# Substitutions in a Nanobody Against Ribosomal Protein uS8

The target was small ribosomal subunit protein uS8.

Target sequence: MTMTDPIADFLTRLRNANSAYHDEVTLPHSKLKANIAEILKREGYISDYRTEDARVGKSLVVQLKYGPSRERSIAGLRRVSKPGLRVYAKSTNLPRVLGGLGVAIISTSSGLLTDRQAARQGVGGEVLAYVW

Starting nanobody, numbered sequentially along the chain: QVQLQESGGGLVQPGGSLRLSCAASGFTVNSYIMSWVRQAPGEGREWVSTILANSNNTYYADSVKGRFTIARDNVKNTLYLLMDSLKSDDTAVYYCARFDLDNFKYMYWGQGTQVTVSS

Backbone model:
Amino acid sequence: MTMTDPIADFLTRLRNANSAYHDEVTLPHSKLKANIAEILKREGYISDYRTEDARVGKSLVVQLKYGPSRERSIAGLRRVSKPGLRVYAKSTNLPRVLGGLGVAIISTSSGLLTDRQAARQGVGGEVLAYVW
Amino acid sequence: QVQLQESGGGLVQPGGSLRLSCAASGFTVNSYIMSWVRQAPGEGREWVSTILANSNNTYYADSVKGRFTIARDNVKNTLYLLMDSLKSDDTAVYYCARFDLDNFKYMYWGQGTQVTVSS
Repeated sequence: MTMTDPIADFLTRLRNANSAYHDEVTLPHSKLKANIAEILKREGYISDYRTEDARVGKSLVVQLKYGPSRERSIAGLRRVSKPGLRVYAKSTNLPRVLGGLGVAIISTSSGLLTDRQAARQGVGGEVLAYVW
Repeated sequence: QVQLQESGGGLVQPGGSLRLSCAASGFTVNSYIMSWVRQAPGEGREWVSTILANSNNTYYADSVKGRFTIARDNVKNTLYLLMDSLKSDDTAVYYCARFDLDNFKYMYWGQGTQVTVSS
């Protein structure tokens, strides 16, 4: 369809690599993607990420995480706010992913936060994605 | 028509055990993300546990981890919550719920079954 949604592309590459049990996935770097990766690492969905120089620009390398019985740490990913249909949430009505099982990634004036972090800070913003 | 019916609640002493059942009709339990959610008096609903569709991946709230077990019986089309080492804080109405990925919310709920842990 379109490659005008870099976040959706990032999530799709993560989903595909995770489904195939790859150790790593490499894609073009951006600050936004790196900030998403930081949330995924801190919340336990990936083991690590790093930035590498590429032939043109930089690459983001994400190290995927699997349990001892090969259970995937990422069970699902959902792109929420899209260029054609933005989704926002107020600090008083932040989304709960699967009742609290997962996290929502919120773009706020203070940067990217989880739904729990945004609630603690009393801020709302654009709902970028759900992860569980 | 989708229906969920919980049973197995009751009065139990601290440290005791209960098994909750959720009989499902109108759909196959294994094909959906299924959860237990509880509500204590005067409080909001609190997610307890989830089992993923077509897998045995299970997840638990920190408050119940290690004490509760979610399980599915595909033959009986029934979801279970095995509760061990019960505490007074576990007193609540327990609901079985089916998650709807299209709307990204729990859209089907049972009537609930009361669990009371008396101190």

All structures and outcomes described here were computed, and none rests on a measurement.

## Mutant 1: Phe99→Asp

With Phe99→Asp in the nanobody's CDR3, predicted binding weakened sharply. In the parent sequence, the best design at any given stage, Phe99 had rested against Leu98 in a loop of the target. The mutant could not be placed reliably on the target. Aspartate is short, charged and costly to remove from water, so it was probably a poor partner for leucine. Phe99 was retained.

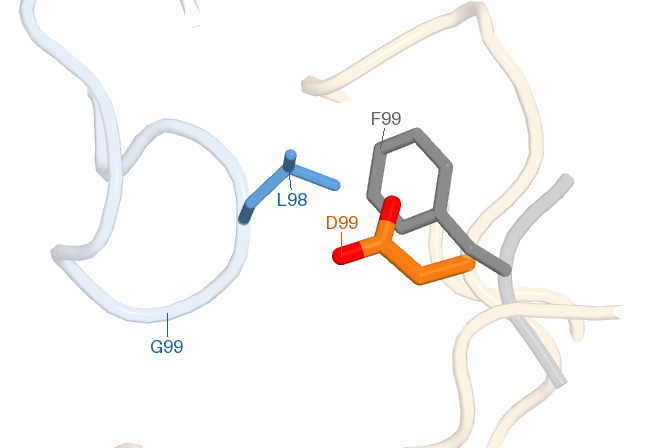
Phe99→Asp beside target Leu98 and Gly99, with the old side chain in gray, the new one in orange and target residues in blue. Each close-up shows one of several predicted models, with close polar atoms joined by dashes; the discussion ignores those that don't recur across predictions.

## Mutant 2: Phe104→Ile

In brief, the prediction for Phe104→Ile was much worse. This CDR3 phenylalanine had lain against target Val97, Tyr130 and Trp132, and with isoleucine no dependable complex emerged. Because isoleucine is also nonpolar, the result suggested that the site needed more than hydrophobicity, perhaps a broad ring to meet the target's aromatic side chains. The substitution was discarded.

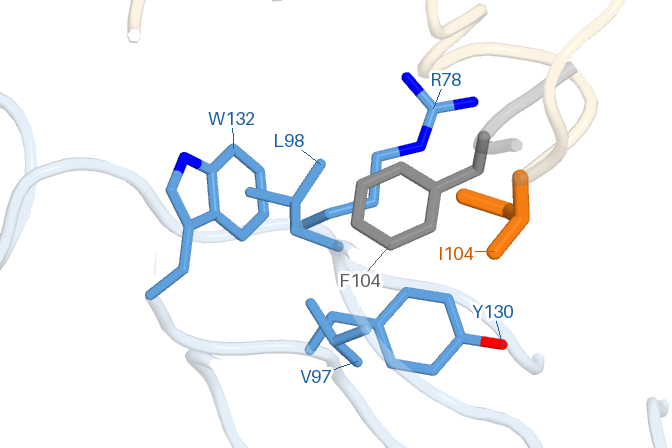
Phe104→Ile among target Arg78, Val97, Leu98, Tyr130 and Trp132.

## Mutant 3: Thr50→Met

For the Thr50→Met mutant, the modelled interface was far weaker. Thr50, in CDR2, had touched target Leu101. Methionine might seem a natural neighbor for leucine, yet the mutant had no trustworthy binding arrangement. Its long, flexible side chain may have fitted this space poorly, although no contacts were available to confirm that. The parent sequence stood.

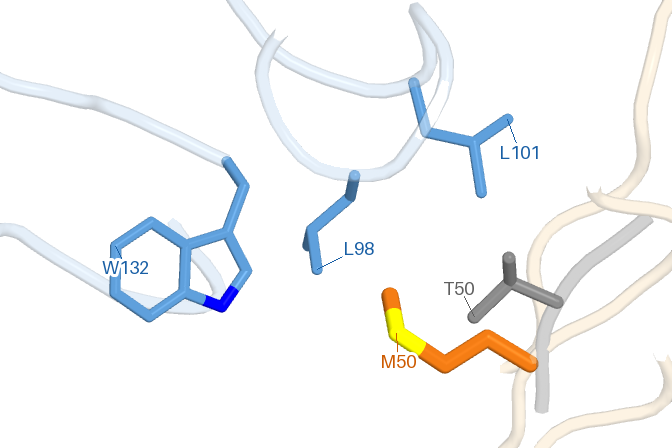
Thr50→Met near target Leu98, Leu101 and Trp132.

## Mutant 4: Phe99→Trp + Tyr106→Trp

With Phe99→Trp + Tyr106→Trp, binding was predicted to weaken. Both original CDR3 rings had contacted target Leu98, and Tyr106 had also formed a hydrogen bond to its backbone. The double mutant's position on the target was uncertain. Two larger rings may have crowded the same leucine, but this mutant alone could not separate their effects. The pair was not kept.

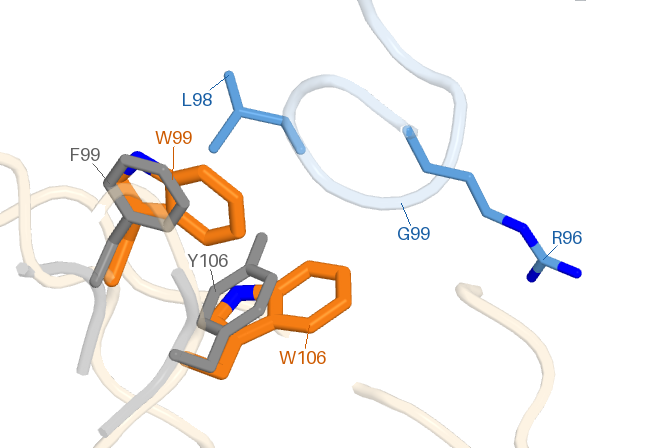
Phe99→Trp + Tyr106→Trp beside target Arg96, Leu98 and Gly99.

## Mutant 5: Tyr106→Trp

In a word, the predicted effect of Tyr106→Trp alone was neutral. Tryptophan gave up the hydrogen bond to the backbone of target Leu98, but still lay against that residue and also reached target Gly99. The wider contact may have offset the lost bond. By inference, the decline in mutant 4 arose from the nanobody's Trp99, alone or in combination with Trp106. The parent sequence kept tyrosine.

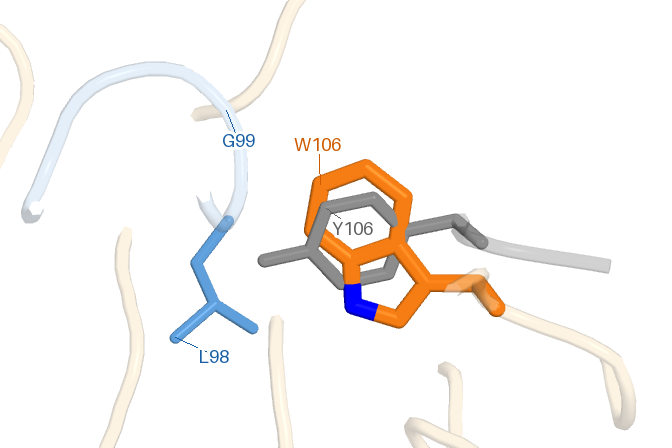
Tyr106→Trp next to target Leu98 and Gly99.

## Mutant 6: Thr50→Phe

For the Thr50→Phe mutant, computed binding was better. Whereas threonine had met only target Leu101, phenylalanine also reached target Ala75, Leu98 and Trp132, bridging loop and strand residues. A rigid, flat ring apparently filled this space in a way that flexible methionine had not.

Neighboring contacts shifted as well. Nanobody Trp47 gained contact with target Leu98, Leu52 met target Ala75, and Tyr59 formed a hydrogen bond to the backbone of target Arg72. In exchange, nanobody Ile33, Trp47 and Tyr59 lost their packing against target Leu98, Gly100 and Leu101, respectively. This mutant became the parent sequence.

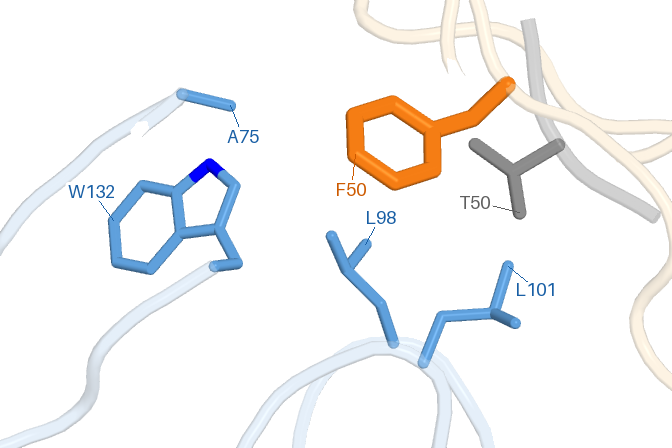
Thr50→Phe among target Ala75, Leu98, Leu101 and Trp132.

## Mutant 7: Tyr106→Trp

With Tyr106→Trp, now in the presence of Phe50, predicted binding held steady. Here either ring simply leaned on target Leu98. Nanobody Ile33 regained target Leu98, while Asn57 touched target Glu71 and hydrogen-bonded to the backbone of target Arg72. However, nanobody Trp47 parted from target Leu98 and Leu101, and Phe50 from target Ala75. Gains and losses seemed to cancel, and the substitution was not adopted.

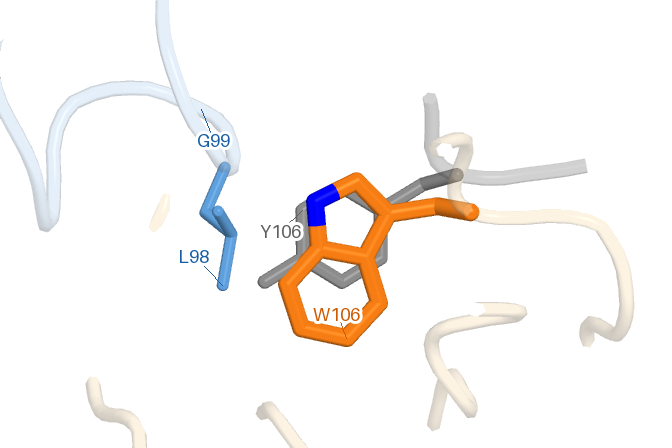
Tyr106→Trp shown with target Leu98 and Gly99.

## Mutant 8: Phe50→Ile

Summed up in a word, the prediction for Phe50→Ile was worse. Isoleucine maintained contact with target Leu98 and Leu101 but did not reach Ala75 or Trp132. Nanobody Leu52 and Tyr59 also lost target Ala75, and the Tyr59 hydrogen bond to target Arg72 disappeared. The ring therefore seemed both to supply its own contacts and to help seat the rest of CDR2. Phe50 stayed.

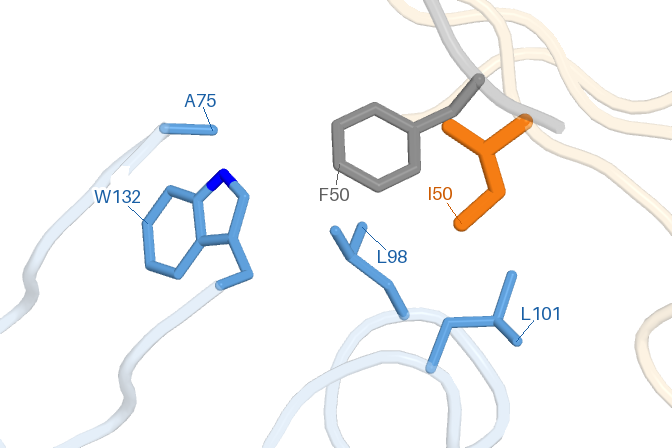
Phe50→Ile near target Ala75, Leu98, Leu101 and Trp132.

## Mutant 9: Lys105→Arg

For the Lys105→Arg mutant, modelled binding was essentially unchanged. Neither side chain at this CDR3 position made lasting contact with the target, and both carry a positive charge, so a small effect was chemically reasonable. Nanobody Phe50 lost its contact with target Ala75 at no evident cost. The parent sequence retained lysine.

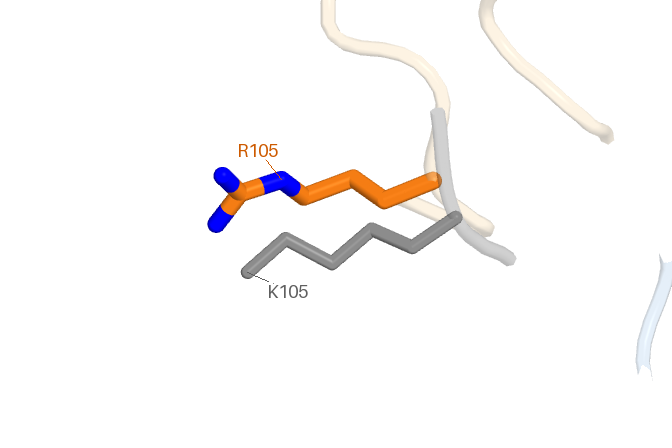
Lys105→Arg, with no target residue close enough to be drawn.

## Mutant 10: Leu101→Glu

With Leu101→Glu in the nanobody's CDR3, expected binding fell steeply. The leucine had rested on target Trp132 while its backbone hydrogen-bonded to target Arg78. Glutamate could in principle pair with that arginine, but no reliable complex was obtained. The likely penalty was the replacement of nonpolar cover for the tryptophan with a charged group. Leucine was kept.

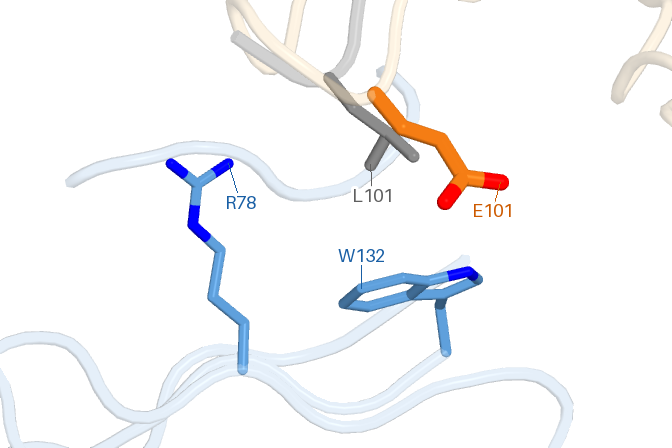
Nanobody Leu101→Glu beside target Arg78 and Trp132.

## Mutant 11: Met107→Asp

Put briefly, the prediction for Met107→Asp was far better. Neither methionine nor aspartate at this CDR3 position touched the target consistently, so the contacts did not explain the gain. An effect on loop conformation or overall charge was possible but remained conjecture. Asp107 joined Phe50 in the parent sequence.

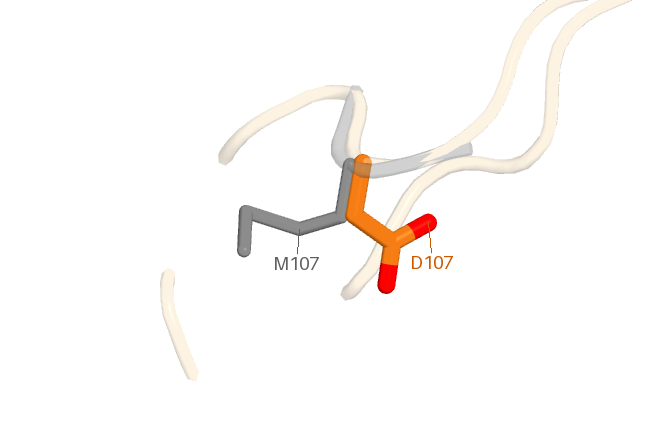
Met107→Asp, with no target residue near enough to appear.

## Mutant 12: Leu52→Val + Asp102→Glu

For the Leu52→Val + Asp102→Glu mutant, the interface was predicted to bind better. In CDR2, Leu52 had sat against target Ala75, which the shorter valine only grazed. In CDR3, aspartate and glutamate alike made marginal contact with target Arg78. These contacts offered no clear reason for the improvement, and neither substitution was tested alone. Both were carried into the parent sequence.

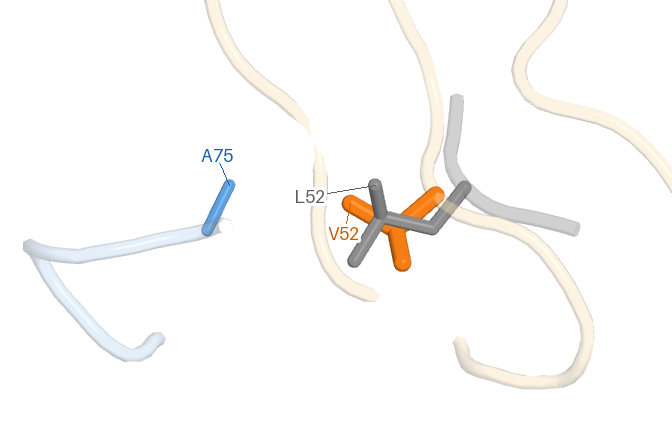
Leu52→Val next to target Ala75.

## Mutant 13: Phe50→Val + Leu101→Trp

With Phe50→Val + Leu101→Trp, computed binding weakened greatly. Nanobody Phe50 had spanned target Ala75, Leu98, Leu101 and Trp132, while nanobody Leu101 had engaged target Arg78 and Trp132. The mutant found no convincing placement. Valine may have left a gap, and tryptophan may have been too bulky, but their contributions could not be separated. Both were rejected.

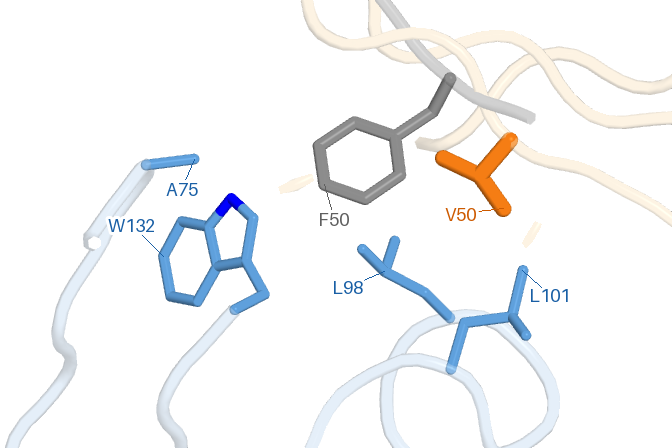
Phe50→Val among target Ala75, Leu98, Leu101 and Trp132.

## Mutant 14: Ile33→Gln

The short verdict on Ile33→Gln was much worse predicted binding. This CDR1 isoleucine had only brushed target Leu98 and Trp132, yet with glutamine the complex could not be modelled with confidence. Such light contacts did not account for so large a loss. Isoleucine may have supported nearby nonpolar side chains in a way that a polar amide could not. Ile33 remained.

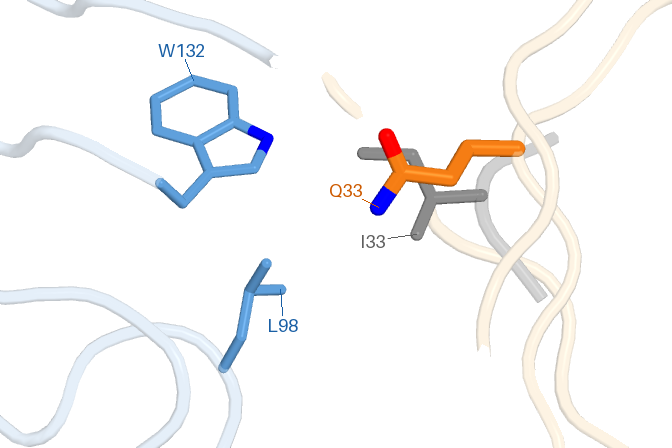
Ile33→Gln near target Leu98 and Trp132.

## Mutant 15: Tyr59→Glu

For the Tyr59→Glu mutant, the predicted interface was far poorer. The CDR2 tyrosine had hydrogen-bonded to the backbone of target Arg72 and lain against target Ala75, whereas the mutant had no well-defined binding position. Glutamate lacks both the ring and the hydroxyl donor, so it probably could perform neither role. The parent sequence was unchanged.

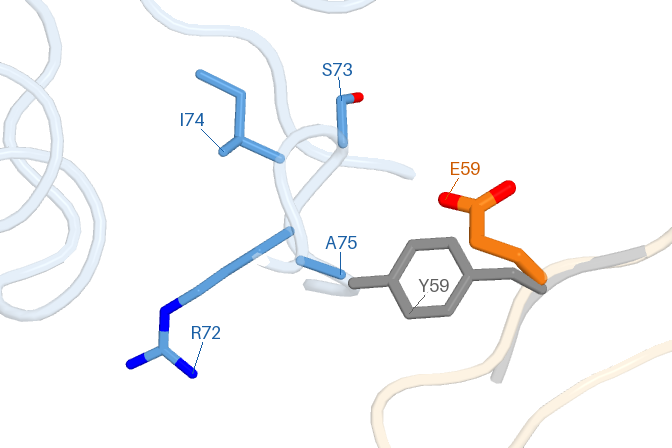
Tyr59→Glu, with the mutant laid onto the parent sequence's pose, beside target Arg72, Ser73, Ile74 and Ala75.

## Mutant 16: Phe50→Ile

With Phe50→Ile, this time alongside Val52, Glu102 and Asp107, predicted binding dropped sharply. Isoleucine again held target Leu98 and Leu101 but lost Ala75 and Trp132, and nanobody Tyr59 again lost its hydrogen bond to target Arg72 and its contact with target Ala75. Closer packing of nanobody Ile33 against target Leu98 did not compensate. The repeated pattern strengthened the inference that the ring helped position CDR2, and Phe50 was retained.

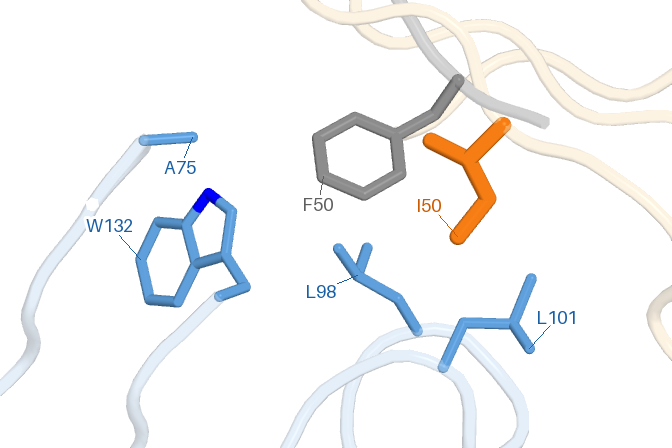
Phe50→Ile shown with target Ala75, Leu98, Leu101 and Trp132.

## The Resulting Design

The best design carried Thr50→Phe + Leu52→Val + Asp102→Glu + Met107→Asp. It was predicted to bind far better than the starting nanobody, and its interface was modelled with confidence.

Final sequence: QVQLQESGGGLVQPGGSLRLSCAASGFTVNSYIMSWVRQAPGEGREWVSFIVANSNNTYYADSVKGRFTIARDNVKNTLYLLMDSLKSDDTAVYYCARFDLENFKYDYWGQGTQVTVSS

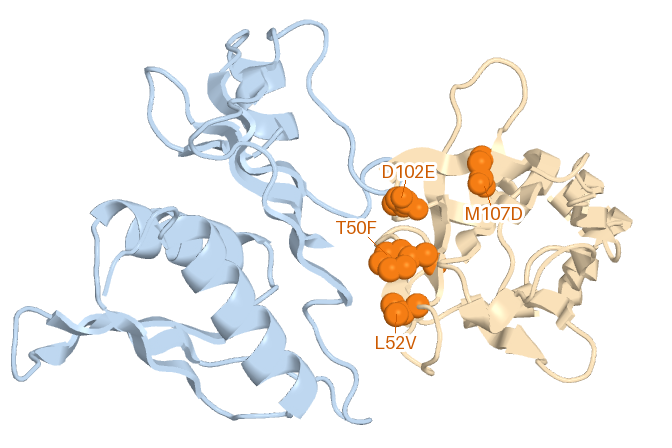
The whole final complex, with the target in pale blue, the nanobody in pale orange and the side chains that differ from the start as orange spheres.

## What the Predictions Favored

The predictions favored aromatic and other nonpolar side chains over the target surface around Leu98, Leu101 and Trp132. At nanobody position 50, phenylalanine was the best residue tried, linking all of these with target Ala75. Framework Trp47 lay along target Leu98, Gly99 and Leu101, though it was never varied. In CDR3, Phe99 and Tyr106 met target Leu98, with tryptophan an acceptable alternative at 106, and Phe104 covered target Arg78, Val97, Tyr130 and Trp132.

Hydrogen bonds came from residues that also packed. Nanobody Tyr59 bonded to the backbone of target Arg72 while touching Ala75, and nanobody Leu101 bonded through its own backbone to target Arg78 while touching Trp132.

The predictions disfavored acidic residues at nanobody positions 59, 99 and 101, glutamine at 33, methionine at 50, and isoleucine in place of the ring at 50 or 104. Tryptophan at 99 or 101 and valine at 50 were suspect, but were seen only in double mutants. Acidic residues fared well outside the packed surface: Asp107 brought a large, unexplained gain, and Glu102 was favored together with Val52. Overall, the modelled binding was best when the central rings and leucine were preserved and new charge was kept away from them.